Designing a minibinder for a Bradyrhizobium cofactor biosynthesis domain protein

The target is a Bradyrhizobium protein annotated as containing a dinitrogenase iron-molybdenum cofactor biosynthesis domain, and the sequence used here may be just one domain of it. The site is mostly loops, with some helix along its edges.

Target sequence: MKIDSTTFGTITIDGKTYEHDVVVRLSGEIVKRKKKLSKKLHGTSHVLSEDEARFLFERGCDQVVIGSGQMGNVHLSPEAEAYFERKGCEVLLKPTPEAIQMFNRSRARRIGLFHVTC

Starting binder, 91 residues: SSRDRARRFWRGEAYRRMIEQMAELLLKWLKNNGADKLARMLERKVRESGKPSREAHARIVEELIEEAAKGDDERSKKIERALKNFLDDLQ

Backbone model:
């Protein structure tokens, strides 16, 4: 699978364009981001909650690649960061245009979270 | 605790700056996508509001959505969807 490109509000994966934030599962399945898990706890989807980190994590994951938006505004709460550390899952956090390239180059068992707007 | 209080303070100020940066990116996007009327509308309403809160920005974007919805062509629909995504980011 390949993440082809991103623009403001979009991400294109294997030739299909999504107009919302996405999660790329270990299997390659594309699902919609569950922003509510962070909004409920922190009042914004730009601070990733522990609950959202639990939703993202899959057993056997070595790496989570996070596209933090076109301006790089998404970051992890301390609780989410601690969660991934406890699971032995490396976090790679970059603005989404950069993050898609990291995801494509990675040979790890990785999941992806891509915020496509600001 | 003092750490929790400091975190809340930074979140409030940093969060406000983030909201302002988001509005600047939306403005640039609107101009790049041929939505100059909406871009001017956004600039004017933000200026009239001074330093608008997150909620005031959301209300401004809702007005832009209403204006975009007056068109029924594919460009207008694309712009409307992008504005709705931006509004979701604000909330």
């Amino acid at each position: 699978m390949k993440i082809d490109s991103t623009t403001f509000g979009t991400i294109t994966i294997d030739g299909k364009t999504y107009e919302h934030d996405v999660v790329v599962r270990l299997s390659g399945e594309i699902v919609k981001r569950k922003k509510k898990l962070s909004k409920k706890l922190h009042g914004t989807s730009h601070v990733l909650s522990e609950d959202e980190a639990r939703f993202l994590f899959e057993r056997g994951c070595d790496q989570v690649v996070i596209g933090s938006g076109q301006m790089g505004n998404v970051h992890l709460s301390p609780e989410a960061e601690a969660y991934f550390e406890r699971k032995g899952c490396e976090v790679l956090l970059k603005p989404t245009p950069e993050a898609i390239q990291m995801f494509n180059r990675s040979r790890a068992r990785r999941i992806g979270l891509f915020h496509v707007t600001c | 605790s003092s750490r929790d209080r400091a975190r809340r303070f930074w979140r409030g100020e940093a969060y406000r700056r983030m909201i302002e940066q988001m509005a600047e990116l939306l403005l640039k996007w609107l101009k790049n996508n041929g939505a100059d009327k909406l871009a001017r509308m956004l600039e004017r309403k933000v200026r009239e509001s001074g330093k608008p809160s997150r909620e005031a920005h959301a209300r401004i974007v809702e007005e832009l959505i209403e204006e975009a919805a007056k068109g029924d062509d594919e460009r207008s629909k694309k712009i409307e969807r992008a504005l709705k995504n931006f509004l979701d980011d604000l909330q």

Helix 1 of the binder lies against the target's Phe8, His46, Met71 and Cys118, while helix 4 brings charged side chains to the target's Glu19, Lys35 and Lys39. All structures here are computed, and every effect reflects how a prediction model scores the interface, not a measurement. Each mutant is made from, and compared with, the best binder so far, called the working design.

The first mutant has phenylalanine in place of Leu25 and alanine in place of Glu66, and predicted binding is stronger. From helix 1, the ring keeps leucine's contacts with the target's Phe8, Met71 and Cys118 and adds Gln70, plausibly filling this largely nonpolar patch better. Position 66, in helix 3, makes no steady target contact either way. Both mutations enter the working design.

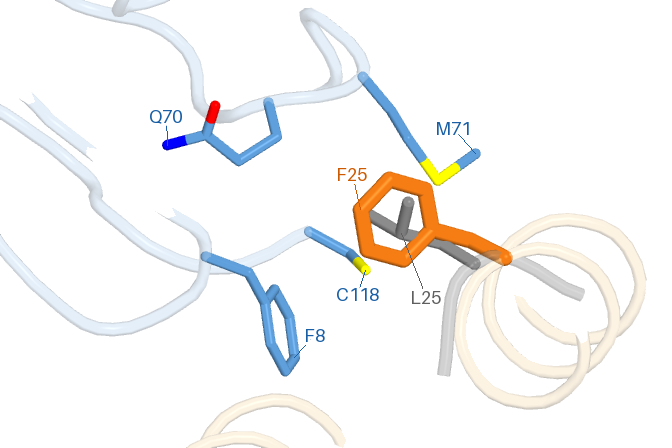
Phenylalanine in place of Leu25 beside target Phe8, Gln70, Met71 and Cys118, with the old side chain gray, the new one orange and target residues blue. Here and below, any dashes link polar atoms that lie close in one sampled model; only those that persist from model to model count as bonds in the text.

With serine in place of Met22, threonine in place of Phe25 and lysine in place of Asn85, predicted binding is much weaker. The model cannot place this binder confidently. In the working design, Met22 rests against target His46 and Cys118, and Asn85, in helix 4, hydrogen-bonds to the backbone of target Glu19. Shrinking two nonpolar side chains on helix 1 probably removes much of the packing.

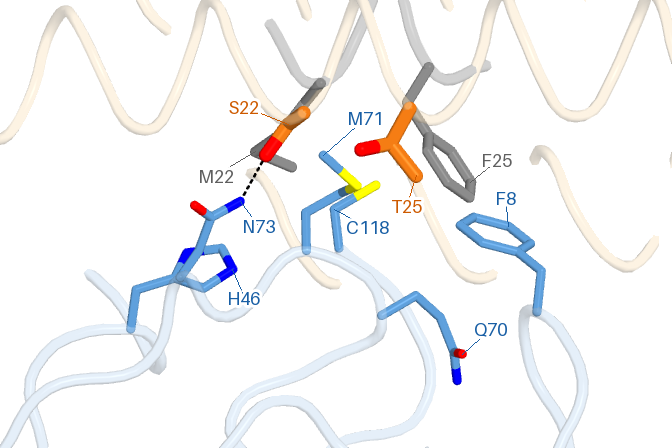
Serine in place of Met22 and threonine in place of Phe25, with target Phe8, His46, Met71 and Cys118.

Tyrosine in place of Phe9 and glycine in place of Gln21, both in helix 1, give a mutant that is superior by the score. Position 9 loses its contact with target Val47, and glycine only grazes target Met71, where glutamine lay against it. These losses do not explain the gain. Both mutations are kept.

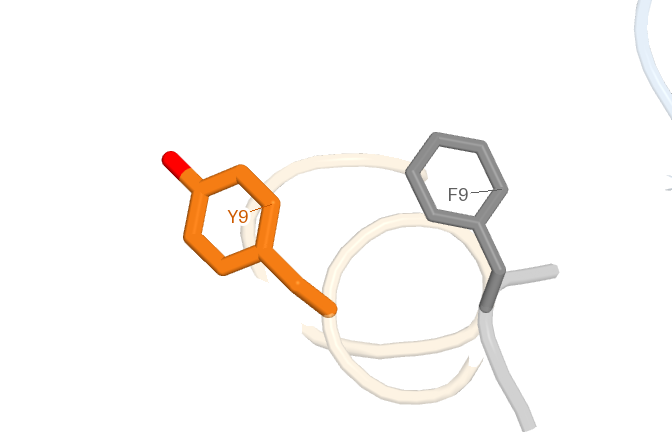
Tyrosine in place of Phe9, with the old binder overlaid on the new pose and no target residue near enough to draw.

Asparagine in place of Arg3, with isoleucine in place of Phe86, makes predicted binding far weaker. Position 3 has no steady target contact before or after. In helix 4, isoleucine still meets target Phe8 but misses Cys118. Binder Met22 also leaves target His46, and binder Asp89, though now against His46, loses hydrogen bonds to target His115 and the Cys118 backbone. The cost may lie in this wider rearrangement.

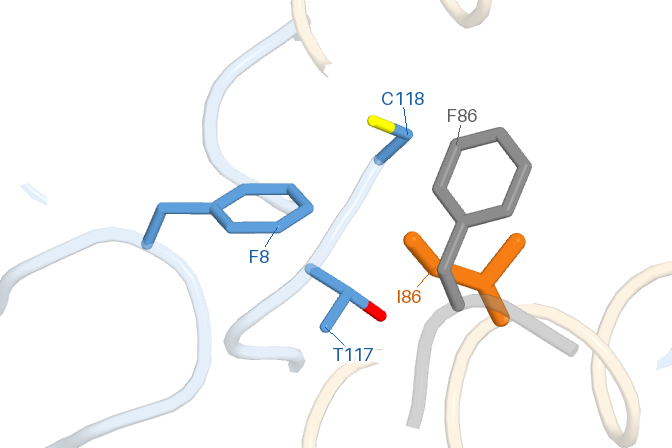
Isoleucine in place of Phe86, with target Phe8, Thr117 and Cys118.

Next come aspartate in place of Met18, methionine in place of Gly21 and leucine in place of Phe86, and the result is inferior by the score. Met21 gains packing with target Met71, but Asp18, in helix 1, keeps only target Asn73 and loses His46. Leu86 falls short of target Cys118, and binder Asp89 loses its bond to that residue's backbone. The losses seem to outweigh the gain.

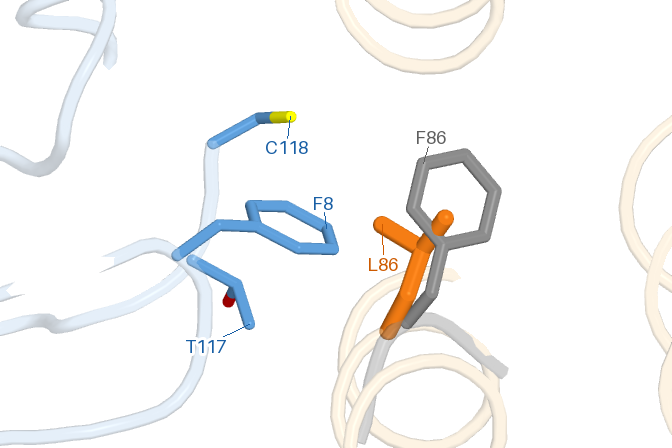
Leucine in place of Phe86, with target Phe8, Thr117 and Cys118.

Predicted binding is weaker with glutamine in place of Gly21 and valine in place of Pro52. Glutamine restores the contact with target Met71, and binder Arg54 gains a hydrogen bond to the backbone of target Gly43. Position 52, in a loop, stays clear of the target. Here extra contacts accompany a poorer result, which they leave unexplained.

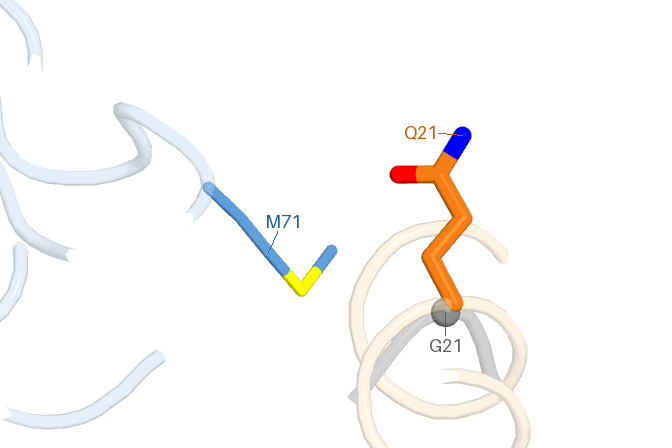
Glutamine in place of Gly21, with target Met71.

A mutant with proline in place of Gly21, isoleucine in place of Leu26 and asparagine in place of Gln91 is far inferior by the score. Contacts change little: Ile26 newly reaches target Phe8, while Pro21 and the terminal Asn91 only brush the target. Proline lacks the backbone NH that a helix needs, so it may disturb helix 1.

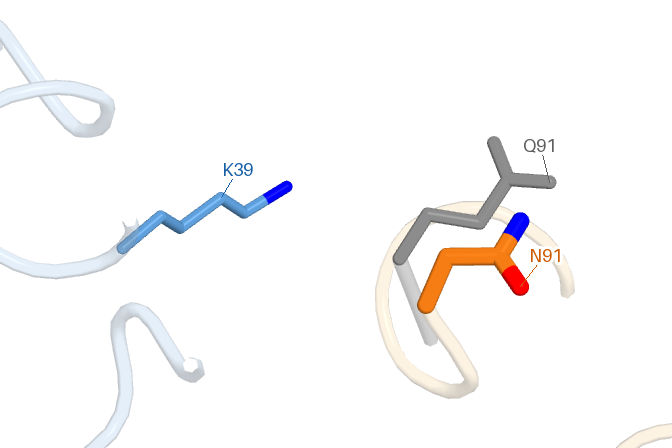
Asparagine in place of Gln91, with target Lys39.

Serine in place of Met22 and isoleucine in place of Trp29 leave predicted binding much weaker. Ile29, in helix 1, still meets target Phe8 as tryptophan does, but serine gives up target His46 and Cys118. Binder Phe25 also loses Cys118, and binder Asp88 and Asp89 each lose a hydrogen bond. Serine is probably too short to replace methionine's packing.

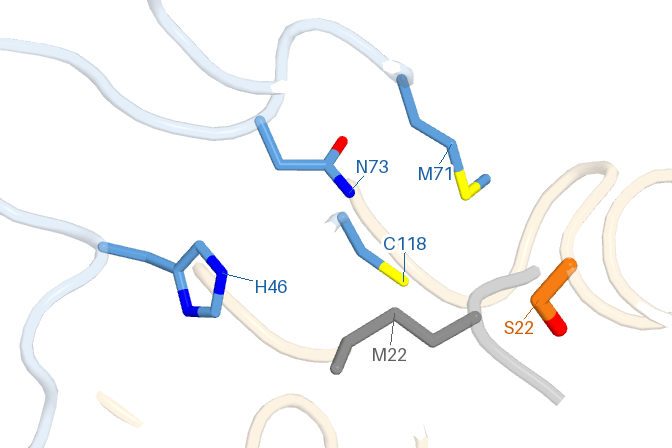
Serine in place of Met22, with target His46, Met71, Asn73 and Cys118.

With glutamine in place of both Arg3 and Arg7, and asparagine in place of Asp89, the binder is far inferior by the score. No reliable arrangement emerges. The helix 1 arginines have little target contact to lose, whereas Asp89, in helix 4, hydrogen-bonds to target His115, Thr117 and the Cys118 backbone. Asparagine removes the charge and turns one acceptor into a donor, which could upset that network.

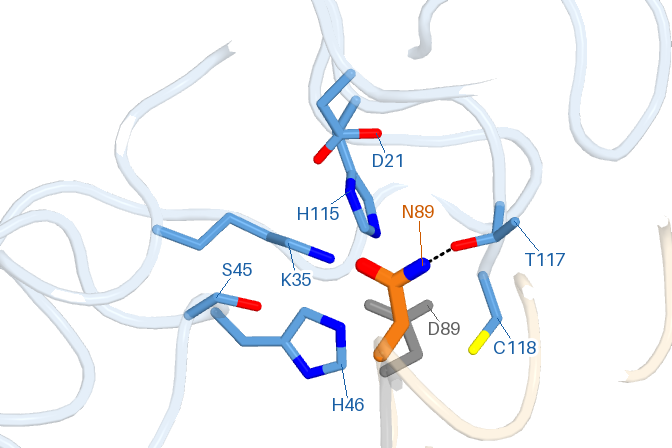
Asparagine in place of Asp89, with target Lys35, His46, His115, Thr117 and Cys118.

Predicted binding is much weaker with leucine in place of Phe25, glutamate in place of Ala58 and phenylalanine in place of Ala82. Leucine loses target Gln70 and Cys118, and Glu58, in helix 3, makes no steady target contact. Phe82, in helix 4, meets target Phe8 as alanine does, but binder Trp29 and Phe86 both lose it, suggesting that the new ring crowds them out.

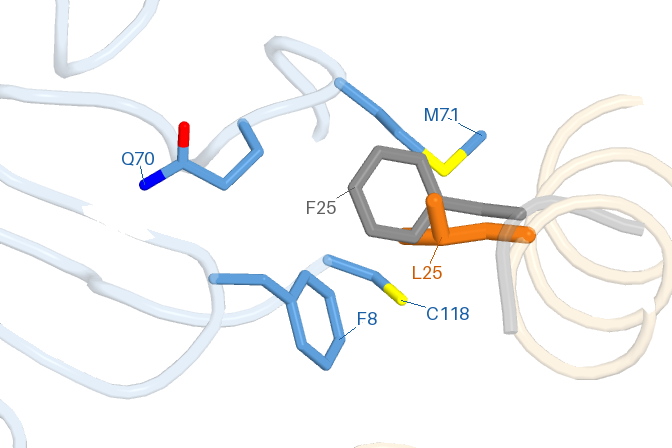
Leucine in place of Phe25, with target Phe8, Gln70, Met71 and Cys118.

Tyrosine in place of Trp10, together with serine in place of Met18, is far inferior by the score. Position 10 trades packing against target Val47 and His75 for a glancing touch on Asn73, and position 18 loses target His46 and Asn73. The binder shifts, as though these large side chains help seat helix 1.

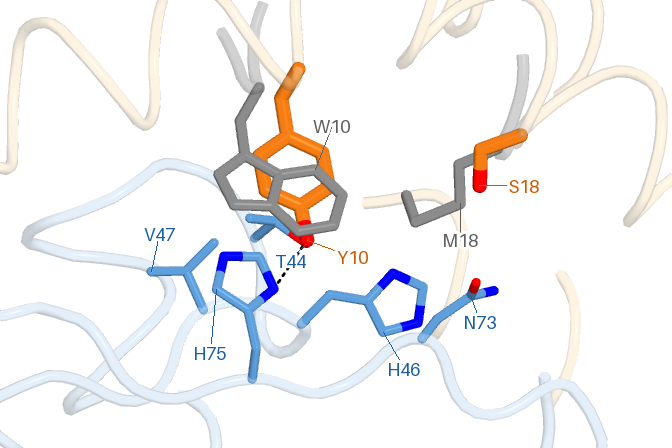
Tyrosine in place of Trp10 and serine in place of Met18, with target His46, Val47, Asn73 and His75.

When asparagine goes in place of both Arg81 and Asp89, predicted binding becomes far weaker. The binder's placement is uncertain. Helix 4 has lost the charge that pairs with target Glu19 and the carboxylate that bonds near target Thr117, and either could matter.

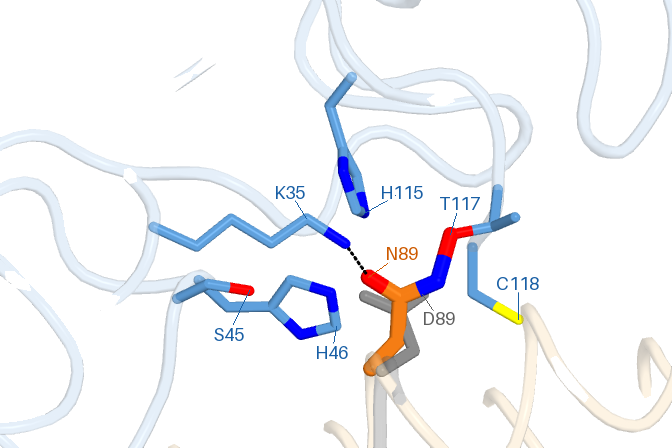
Asparagine in place of Asp89, with target Lys35, His115, Thr117 and Cys118.

Tryptophan in place of Gly21 and isoleucine in place of Met22 also yield much weaker predicted binding. There is no dependable complex to inspect. Tryptophan may be too bulky beside target Met71, and branched isoleucine may lack methionine's reach toward target His46 and Cys118.

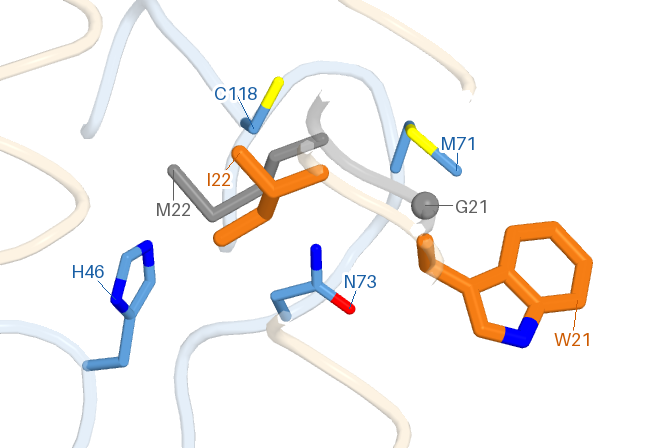
Tryptophan in place of Gly21 and isoleucine in place of Met22, with target His46, Met71, Asn73 and Cys118.

With leucine in place of Arg7, methionine in place of Ala82 and isoleucine in place of Phe86, predicted binding is stronger. Position 7 gives up a faint contact with target Leu41. Met82 lies against target Phe8, and Ile86 meets Phe8 and Thr117. On helix 1, Met18 gains target Cys118, though it and Met22 leave His46. Ile86 earlier appeared in a much poorer mutant, so context seems to matter: perhaps a larger residue at 82 complements a smaller one at 86. All three mutations carry forward.

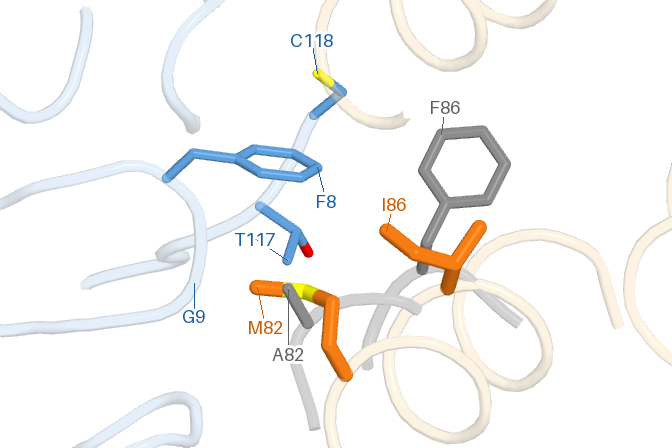
Methionine in place of Ala82 and isoleucine in place of Phe86, with target Phe8, Gly9, Thr117 and Cys118.

Glutamate in place of Arg3, methionine in place of Ile86 and threonine in place of Asp88 make the binder far inferior by the score. Position 3 loses a light touch on target His42, and position 86 loses target Thr117. Thr88, in helix 4, keeps a backbone hydrogen bond to target Lys39 but cannot form aspartate's salt bridges with Lys35 and Lys39, a likely cost.

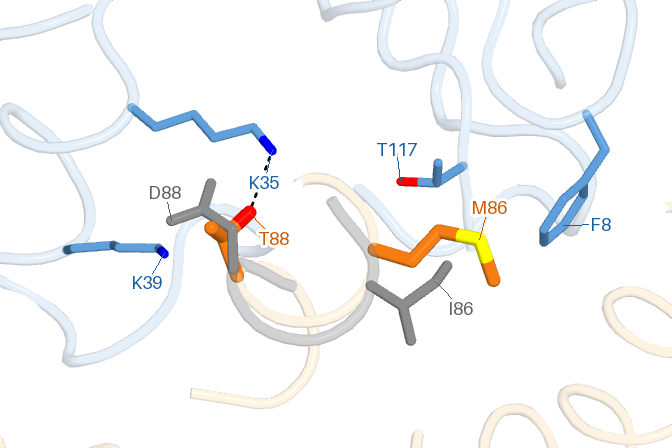
Methionine in place of Ile86 and threonine in place of Asp88, with target Phe8, Lys35, Lys39 and Thr117.

For serine in place of Ala6, glutamine in place of Trp10 and leucine in place of Trp29, predicted binding is far weaker. The model settles on no convincing fit. The original residues meet target His42, Thr44 and Phe8 respectively, so removing both large rings may loosen helix 1 at widely separated points.

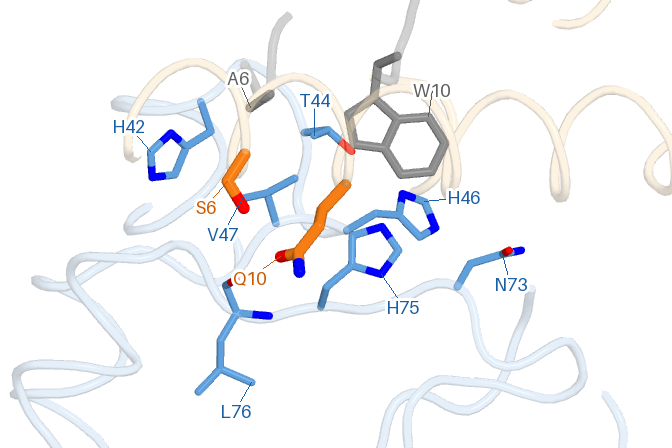
Serine in place of Ala6 and glutamine in place of Trp10, overlaid on the earlier design's pose, with target His42, Thr44, Val47 and His75.

A mutant carrying glutamine in place of Ser2, glutamate in place of Asn32 and arginine in place of Glu55 is superior by the score. Position 2, in helix 1, loses its hydrogen bond to target Glu79, and the other two make no steady target contact. The benefit may be indirect: binder Trp10 moves from target Thr44 to His75, Met18 regains target His46, and Arg54 bonds to the backbone of target Gly43. The working design takes all three.

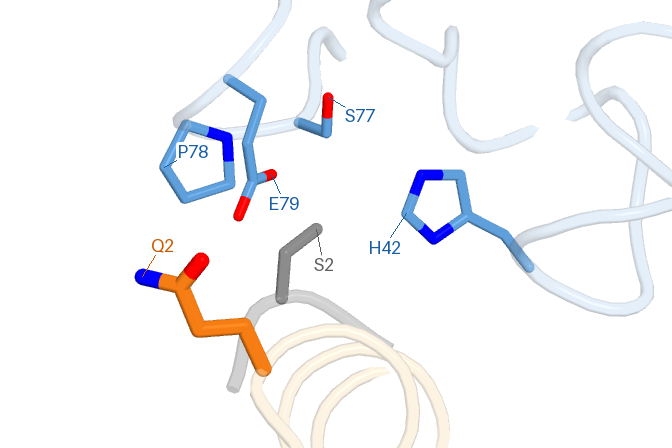
Glutamine in place of Ser2, with target His42, Ser77, Pro78 and Glu79.

Glutamate in place of Leu7, threonine in place of Ser53 and asparagine in place of Met82 give much weaker predicted binding. Positions 7 and 53 have little or no target contact. Asn82 swaps packing against target Phe8 for a hydrogen bond to its backbone, probably a poor trade beside a nonpolar ring. Binder Trp10 and Arg54 also lose target His75 and Gly43, respectively.

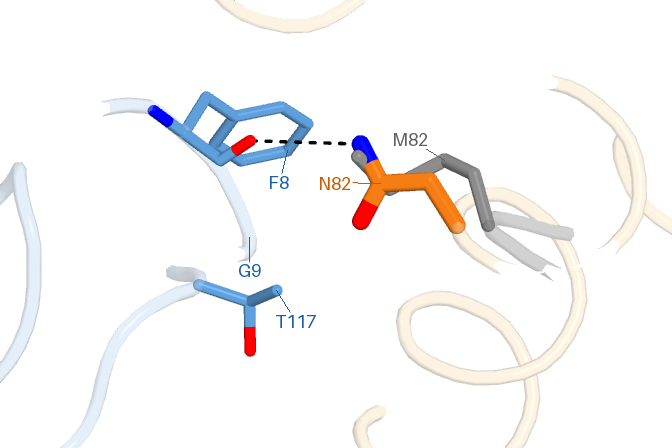
Asparagine in place of Met82, with target Phe8, Gly9 and Thr117.

With tyrosine in place of Trp29 and asparagine in place of Met82, the mutant is far inferior by the score. Its position on the target is unresolved. Both original side chains cover target Phe8, and smaller, more polar replacements presumably do so less well.

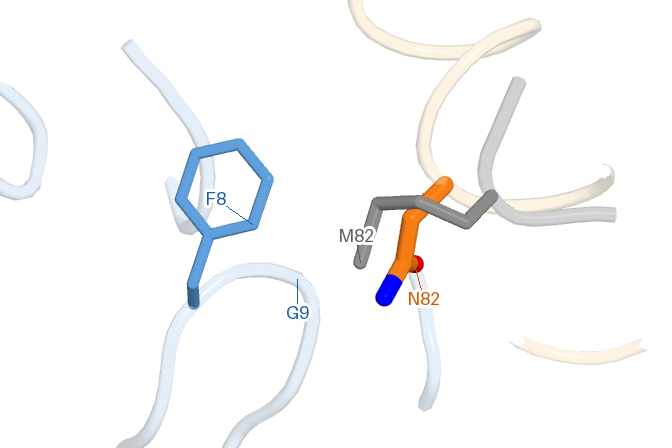
Asparagine in place of Met82, with target Phe8 and Gly9.

The best design overall carries Gln2, Leu7, Tyr9, Gly21, Phe25, Glu32, Arg55, Ala66, Met82 and Ile86. Its predicted binding is much stronger than the starting binder's, and its interface is modelled confidently.

Final binder: SQRDRALRYWRGEAYRRMIEGMAEFLLKWLKENGADKLARMLERKVRESGKPSRRAHARIVEELIAEAAKGDDERSKKIERMLKNILDDLQ

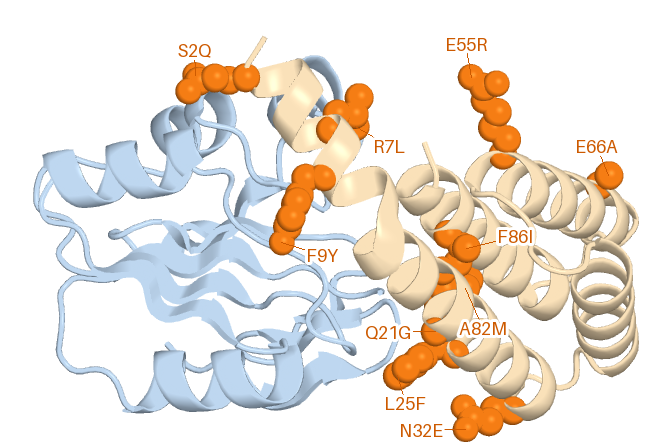
The whole final complex, with the target pale blue, the binder pale orange and side chains that differ from the start as orange spheres.

Because every mutant combines mutations, no single change can take the credit. Taken together, the predictions favor a nonpolar cluster around target Phe8, made of binder Trp29, Met82, Ile86 and an aromatic ring at 25 that also reaches target Gln70, Met71 and Cys118. Along helix 1, they favor long, flexible methionines at 18 and 22 near target His46 and Cys118, tryptophan at 10 against target Val47 and His75, and glycine at 21.

On helix 4, the predictions favor complementary charges: Arg81 for target Glu19, Asp88 for target Lys35 and Lys39, and Asp89 for target Lys35 and Thr117. They argue against neutralizing those charges, putting small or polar residues at the packing positions, crowding target Phe8 with a ring at 82, or placing proline within helix 1.